# Editing a minibinder against a Thermoprotei DUF86 protein

The starting design is a 79-residue minibinder that rests its first and third helices on a mostly helical surface of its target, a DUF86 domain-containing protein from Thermoprotei. All structures and effects on binding here are computed predictions, not measurements.

Target sequence: MLLAKLLETIAAHVELLDEAARRGVDWGDTLSLYAVLHALQVHTQAVIDYLLRTCSLLGASVETPLACVQALQQRGLLEGGEADMLRRLIRFRNIVLHQYGSIDVERVKRVLEGRGYRDAALVVRRIHEMLREKGIEDP

Starting design: NDDDGDSEEEVRDMFVLQGRYYVAVVKALQKGDLKKLKKLLKEFKKVAKKAQKFANSDVKALGKGSQIFVDIFVKRLKQ

A model of the two together, with the target as the first chain:
Amino acid sequence: MLLAKLLETIAAHVELLDEAARRGVDWGDTLSLYAVLHALQVHTQAVIDYLLRTCSLLGASVETPLACVQALQQRGLLEGGEADMLRRLIRFRNIVLHQYGSIDVERVKRVLEGRGYRDAALVVRRIHEMLREKGIEDP
Amino acid sequence: NDDDGDSEEEVRDMFVLQGRYYVAVVKALQKGDLKKLKKLLKEFKKVAKKAQKFANSDVKALGKGSQIFVDIFVKRLKQ
Repeated sequence: MLLAKLLETIAAHVELLDEAARRGVDWGDTLSLYAVLHALQVHTQAVIDYLLRTCSLLGASVETPLACVQALQQRGLLEGGEADMLRRLIRFRNIVLHQYGSIDVERVKRVLEGRGYRDAALVVRRIHEMLREKGIEDP
Repeated sequence: NDDDGDSEEEVRDMFVLQGRYYVAVVKALQKGDLKKLKKLLKEFKKVAKKAQKFANSDVKALGKGSQIFVDIFVKRLKQ
């Protein structure tokens, strides 16, 4: 149930972020900037929570999101490019989570326009299918 | 009855709830449903304030962001 709830959250926020990227964001408009930033924060936290739950279900003893990415990569569940992208997204979340007064607009713009949020969602979807195939249940 | 500790489930539920309100606000705006939009913003503000009372620093930080978003949006609607 937790993984399904996280997947729903991720999918809903990808939809919002795709629409913003398609329409183009007025980065000088405060409401538009905060809307994108907030959507990315929810999305990236849901991705991180999904990864941490996956590590727990696989018996990996990890304390941080970055350690979880490393554990998944060592287990052959992430390719190097995927792991690097997830590390960048985790670092992005750490930088922006507490920036409500000094937002690095260029960093937000790069994640949105580069579709990094979408790439992360695809990796999470693939991990979800692997967990299902292995009969690993979400209690 | 002191329920000030954040369970793992409560943290994730509050995080998901803030996301649901974000989605609902955007959809109400897209439809031009101003009555629903104003109701959702009022409810979202209450959720944002509750999130800021969590011990979990990430939920609290998101709650601060949610409150800023709601406050700016409400101000914009009064123009």

Binder helix 1 meets target residues including Leu2, Lys5, Leu16 and Gln45, while helix 3 reaches from target Arg93 past His38 to Leu31. Each mutant is made from, and compared with, the working design, meaning the best binder so far.

## Phe69→Glu

Problem: Phe69, in binder helix 3, rests against target Leu31 and Ala35. Does Phe69→Glu improve predicted binding, or is it a liability?

Solution: It is a serious liability and is dropped. No reliable pose emerges, probably because a charged carboxylate suits this nonpolar patch poorly.

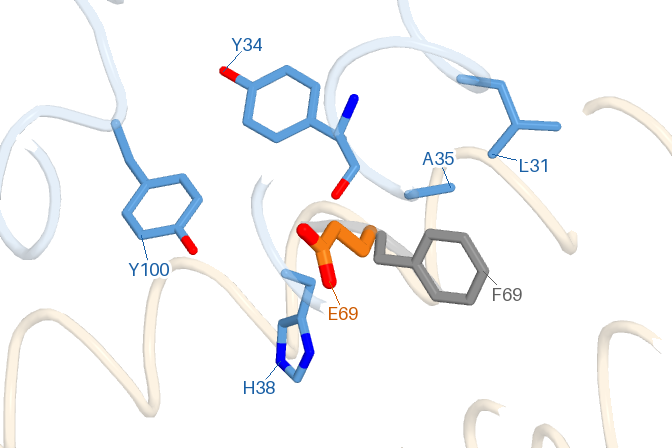
Phe69→Glu laid onto the earlier pose near target Leu31 and Ala35, with the old side chain gray, the new one orange and target residues blue. The close-ups each come from a single predicted structure, whose polar contacts are dashed; a bond that most other predictions lack is treated as absent in the text.

## Val23→Ser

Problem: Say we engineer Val23→Ser into helix 1, where the valine touches target Leu16. Gain, loss, or no real change in predicted binding?

Solution: A loss, so valine stays. The mutant cannot be placed with confidence; small, polar serine is presumably a poorer partner for leucine.

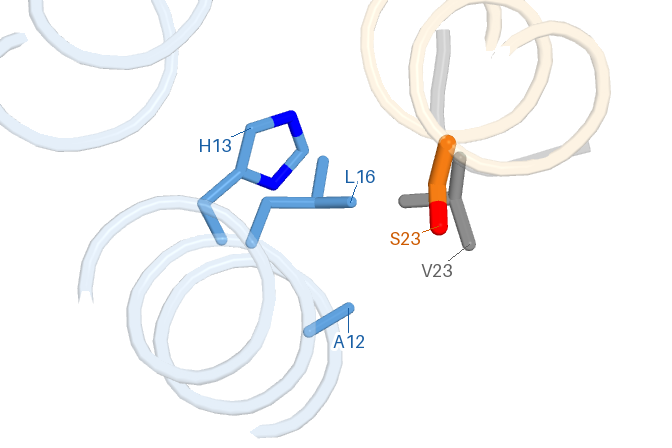
Val23→Ser laid onto the earlier pose, beside target Ala12, His13 and Leu16.

## Phe15→Tyr/Asp58→Leu

Problem: Phe15 in helix 1 contacts target Gln45, while Asp58 in helix 3 pairs with target Arg93 and touches Leu97. Is Phe15→Tyr/Asp58→Leu predicted to outperform the working design?

Solution: No, it falls far short and is discarded. Its pose is uncertain. Removing the salt bridge may hurt, but the two edits' effects cannot be separated.

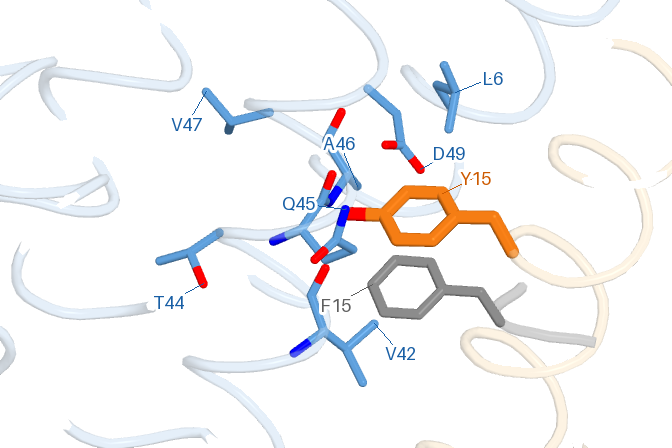
Phe15→Tyr laid onto the earlier pose, near target Gln45 and Asp49.

## Ser66→Thr/Arg76→Trp

Problem: In helix 3, Ser66 hydrogen-bonds to target His38, and Arg76 forms a salt bridge with target Asp29 while leaning on Leu31. Is Ser66→Thr/Arg76→Trp a predicted upgrade or downgrade?

Solution: A steep downgrade, and neither edit is kept. No dependable pose appears. Tryptophan cannot supply the salt bridge, and threonine's extra methyl might also interfere.

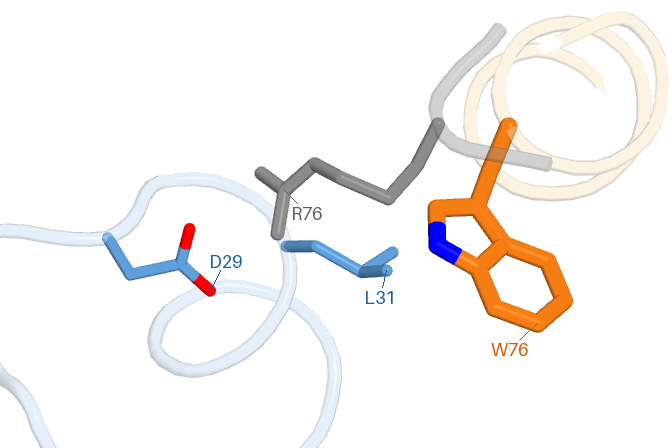
Arg76→Trp with target Asp29 and Leu31.

## Arg76→Tyr

Problem: Arg76→Tyr alone replaces the binder's arginine beside target Asp29 and Leu31. Does it help modelled binding, or hinder it?

Solution: It hinders binding greatly in the prediction, so arginine stays. The pose is unresolved. Tyrosine can donate a hydrogen bond, but that seems a poor substitute for a positive charge.

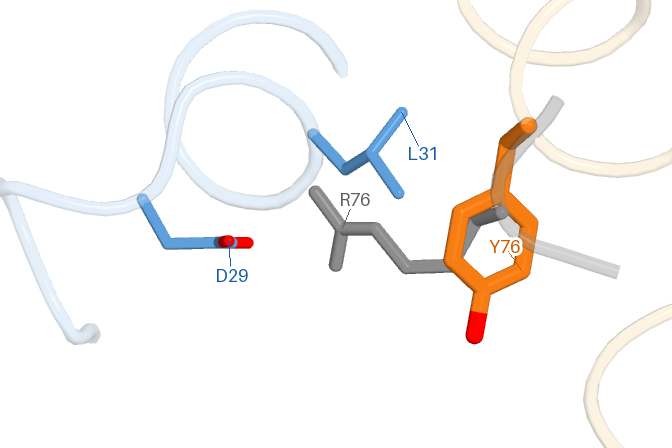
Arg76→Tyr beside target Asp29 and Leu31.

## Arg76→Ile

Problem: Suppose Arg76→Ile puts a branched hydrocarbon where the binder's arginine meets target Asp29 and Leu31. Should we expect a gain, a loss, or little change?

Solution: A large predicted loss, and the edit is rejected. No convincing pose forms. Isoleucine could suit the target's leucine but offers its aspartate nothing, which likely explains the result.

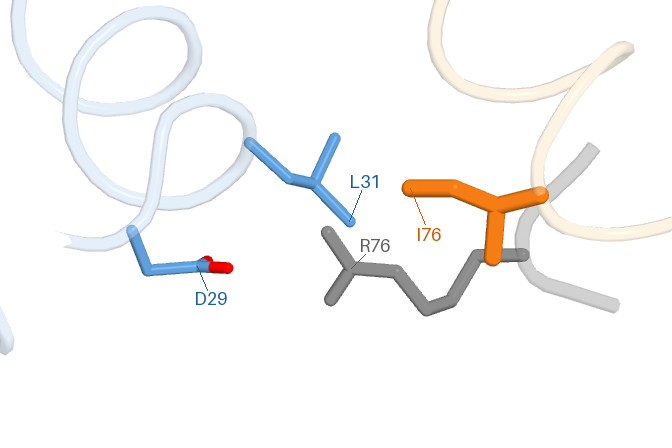
Arg76→Ile near target Asp29 and Leu31.

## Arg12→Ile

Problem: Arg12 in helix 1 lies against target Leu2. Is it fair to say that Arg12→Ile beats the working design in predicted binding?

Solution: Yes, by a wide margin, and it becomes the working design. Ile12 touches both target Leu2 and Leu6, which probably prefer a hydrophobic neighbor to a charged one. Binder Glu8 also gains a salt bridge with target Arg53, binder Glu9 reaches target Leu2, and binder Phe15 meets target Asp49.

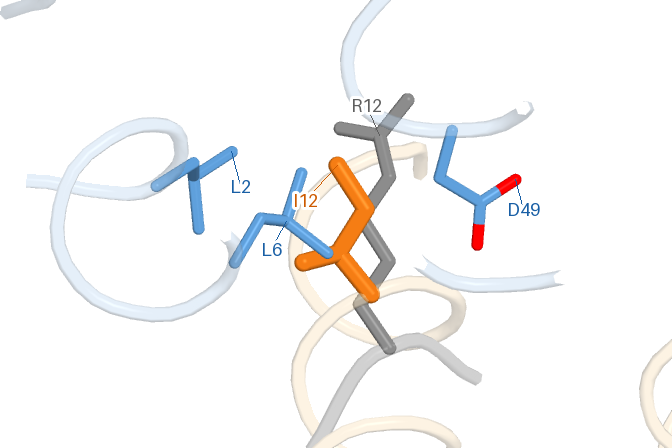
Arg12→Ile with target Leu2, Leu6 and Asp49.

## Val16→Met/Val23→Ala

Problem: In helix 1, Val16 contacts target Lys5, and Val23 sits by target Leu16 in the starting pose. For modelled binding, is Val16→Met/Val23→Ala an upgrade or a downgrade?

Solution: A major downgrade, so both valines remain. With no trustworthy pose, the cause is unclear: methionine may crowd its site, alanine may leave a gap, or both.

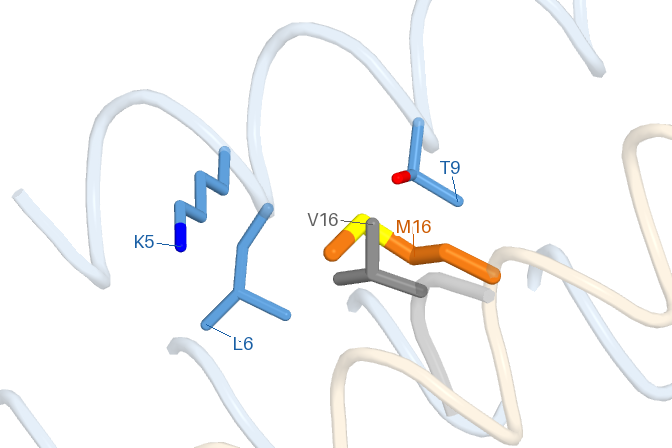
Val16→Met near target Lys5, Leu6 and Thr9.

## Gly19→Thr

Problem: Gly19 in helix 1 only grazes target His13 and Val42. Is Gly19→Thr expected to be an asset or a liability?

Solution: A severe predicted liability, so glycine stays. The mutant finds no settled placement. Having no side chain probably lets glycine fit close to the target, where branched threonine would collide.

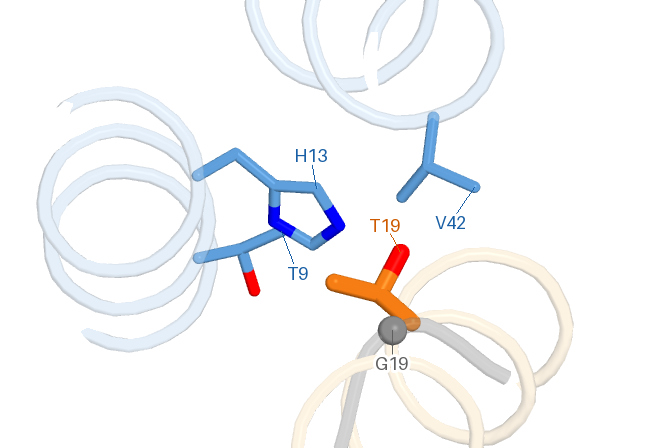
Gly19→Thr with target Thr9, His13 and Val42.

## Phe73→Ala

Problem: Say Phe73→Ala removes a helix 3 ring that rests on target Leu31. Does predicted binding rise, fall, or hold?

Solution: It holds about level, and the edit is not adopted. Ala73 scarcely reaches target Leu31, while binder Leu62 picks up target Leu97. The ring appears dispensable, perhaps because other binder residues also cover target Leu31.

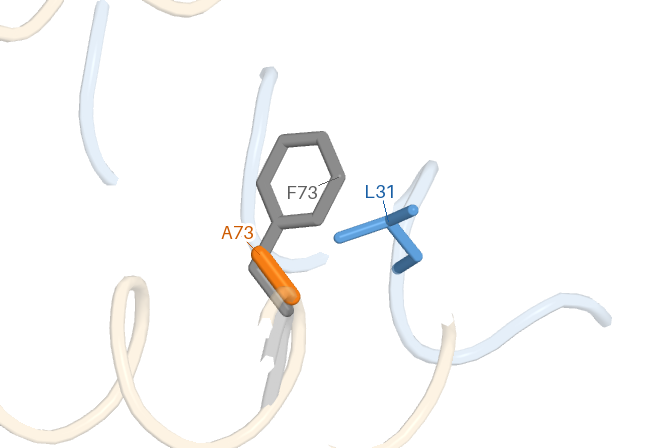
Phe73→Ala beside target Leu31.

## Arg76→His

Problem: Binder Arg76 still pairs with target Asp29 and touches Leu31. Does the Arg76→His mutant outperform the working design in computed binding?

Solution: No, it underperforms badly and is set aside. His76 keeps the contact with target Leu31 but loses the salt bridge. Histidine is shorter and mostly uncharged, so this result, like every replacement tried here, points to the value of the charge pair.

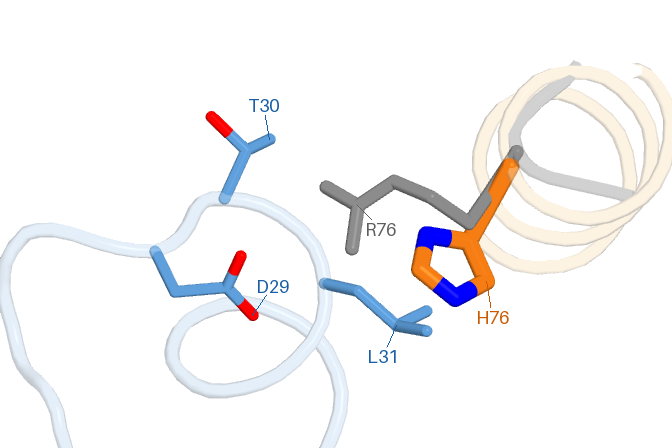
Arg76→His with target Asp29, Thr30 and Leu31.

## Tyr22→Phe/Ala61→Asp

Problem: Tyr22 in helix 1 nestles among target His13, Leu16, Ala35, His38 and Ala39, hydrogen-bonding to the Ala35 backbone. Ala61 in helix 3 touches target Leu97. Is Tyr22→Phe/Ala61→Asp a step up or down in predicted binding?

Solution: A large step up, and both edits enter the working design. Phe22 keeps the same neighbors without the hydrogen bond, and the backbone of Asp61 bonds to target Gln41. Binder Asp58 trades packing against target Leu97 for Gln45. The pocket may prefer a ring without a hydroxyl, or helix 3 may sit better; neither edit can be credited alone.

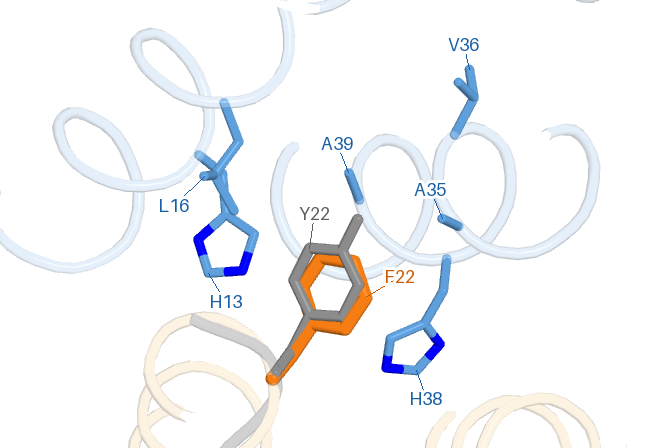
Tyr22→Phe among target His13, Leu16, Ala35, His38 and Ala39.

## Val16→Asp/Gly65→His

Problem: Binder Val16 leans on target Lys5, and Gly65 in helix 3 lightly brushes target His38, Gln41 and Tyr100. Does Val16→Asp/Gly65→His strengthen or weaken predicted binding?

Solution: It weakens predicted binding sharply and is dropped. His65 hydrogen-bonds to target Gln41 and contacts Leu97 and Tyr100, but Asp16 merely skims target Thr9. Binder Asp61, Ile68 and Ile72 lose contacts with target Gln41, Tyr34 and Thr30, respectively. Histidine may displace helix 3, while aspartate may sacrifice useful packing.

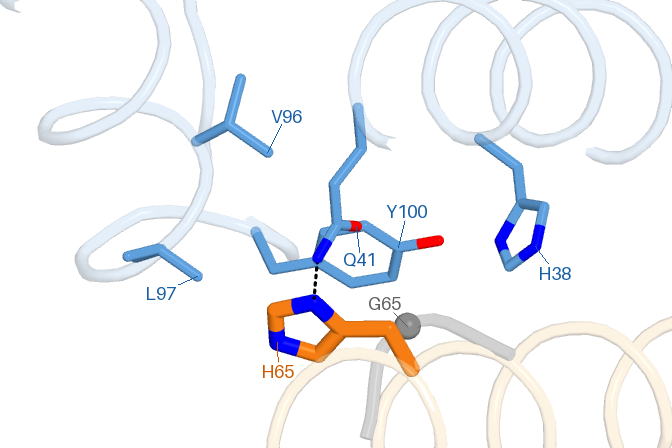
Gly65→His with target His38, Gln41, Leu97 and Tyr100.

## Phe15→Asn

Problem: Suppose we build Phe15→Asn into helix 1, where the ring lies against target Gln45 and Asp49. Gain, loss, or no real change?

Solution: A predicted gain, carried into the working design. Asn15 hydrogen-bonds to target Asp49, which binder Ile12 now touches too. A small amide plausibly suits this polar patch better than an aromatic ring.

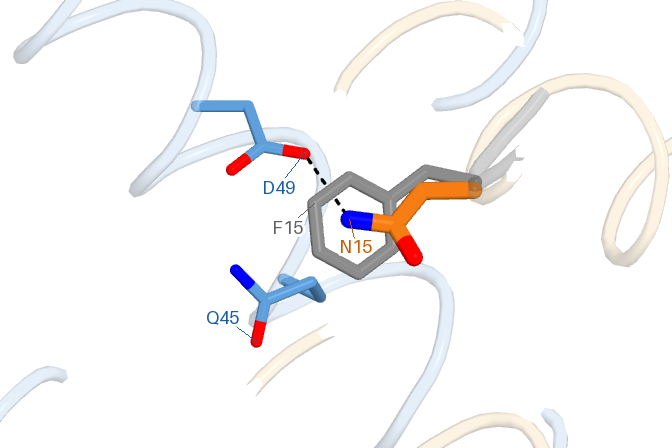
Phe15→Asn beside target Gln45 and Asp49.

## Gln30→Asp

Problem: Gln30 in helix 1 hydrogen-bonds to target Glu19. Can we say that Gln30→Asp surpasses the working design in modelled binding?

Solution: No, the two are on par, and glutamine stays. Asp30 forms a salt bridge with target Arg23 instead, apparently exchanging one polar contact for another of similar worth.

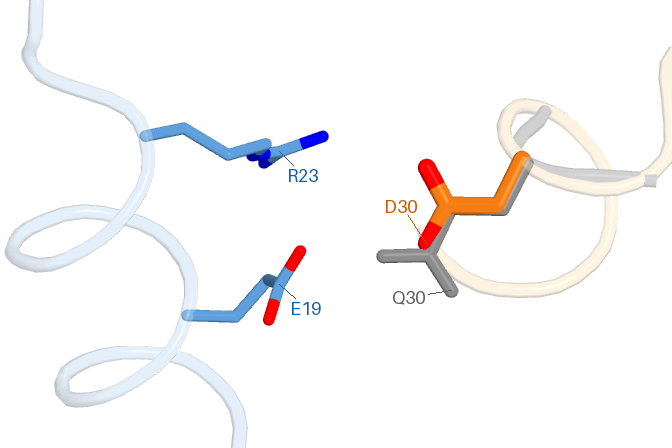
Gln30→Asp with target Glu19 and Arg23.

## Asp61→Phe/Ser66→Tyr

Problem: Binder Asp61 touches target His98 and bonds through its backbone to target Gln41; binder Ser66 hydrogen-bonds to target His38. Is Asp61→Phe/Ser66→Tyr an upgrade or a downgrade?

Solution: A large predicted downgrade, so neither edit is kept. Phe61 contacts target Leu97, His98 and Tyr100, with a backbone hydrogen bond to the last. Tyr66 meets target His38 and Val42 and bonds to the His38 backbone. Binder Phe22 loses touch with target His38, hinting at crowding, but the contacts do not clearly explain the drop.

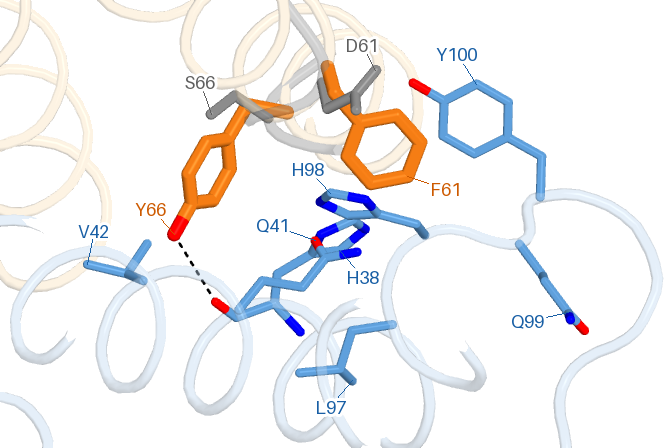
Asp61→Phe/Ser66→Tyr near target His38, Val42, Leu97, His98 and Tyr100.

## Ile72→Met

Problem: Ile72 in helix 3 sits against target Thr30, Leu31 and Tyr34. Does Ile72→Met improve predicted binding, or is it a liability?

Solution: Neither; it is neutral, and isoleucine stays. Met72 reaches the same residues, suggesting that either hydrophobic shape fits.

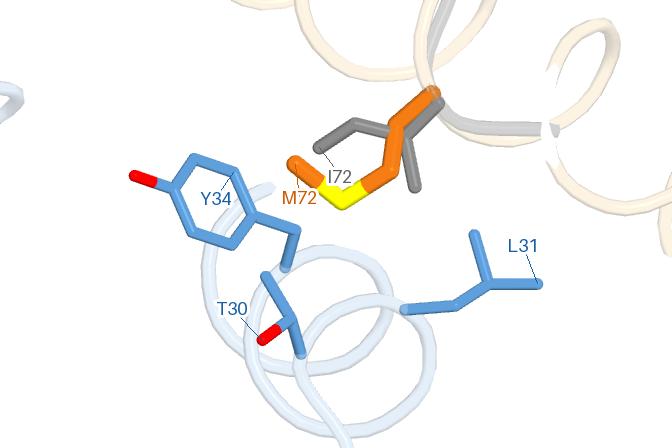
Ile72→Met with target Thr30, Leu31 and Tyr34.

## Asp13→Glu/Phe73→Val

Problem: Asp13 in helix 1 forms a salt bridge with target Lys5, and binder Phe73 contacts target Leu31. Say we introduce Asp13→Glu/Phe73→Val. Gain, loss, or no real change?

Solution: No real change is predicted, so the working design stands. Glu13 keeps the bridge and lies along target Leu2 and Lys5, while Val73 hardly reaches target Leu31. Binder Val16, Val23 and Phe69 add contacts with target Leu6, His13 and Tyr34, respectively. A preserved charge and a dispensable ring would account for the tie.

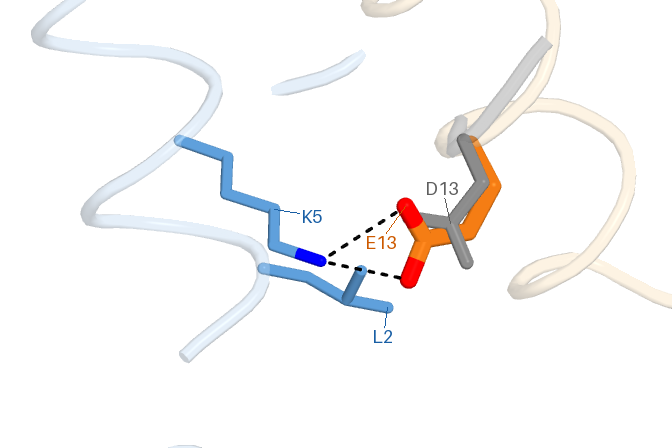
Asp13→Glu beside target Leu2 and Lys5.

## The final design: Arg12→Ile/Phe15→Asn/Tyr22→Phe/Ala61→Asp

The best design overall carries these four edits. It is predicted to bind far better than the start, with a confidently modelled interface.

Final sequence: NDDDGDSEEEVIDMNVLQGRYFVAVVKALQKGDLKKLKKLLKEFKKVAKKAQKFANSDVKDLGKGSQIFVDIFVKRLKQ

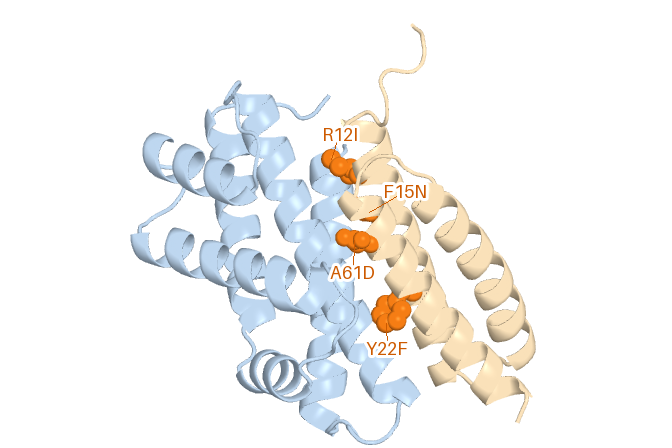
The whole final complex, with the target pale blue, the binder pale orange and side chains that differ from the start as orange spheres.

## What this target wants from a binder

On binder helix 1, the predictions favor a hydrophobic residue at position 12 against target Leu2 and Leu6, and a small hydrogen-bond donor at 15 facing target Asp49. They also favor glycine at 19 and valine at 23. Binder Phe22 fills the pocket around target Leu16 and Ala35, though its advantage is seen only together with binder Asp61.

On helix 3, they favor Arg76 paired with target Asp29, and a nonpolar ring at 69 over target Leu31 and Ala35. Binder positions 13, 30, 72 and 73 tolerate the substitutions tried.

The predictions argue against removing the charge at 76, putting an acid at 69, adding bulk at 19 or making 23 small and polar. Replacing binder Val16, Asp58, Gly65 or Ser66 also looks risky, although each is changed only alongside another edit. New contacts alone do not ensure better predicted binding, especially when existing ones are lost.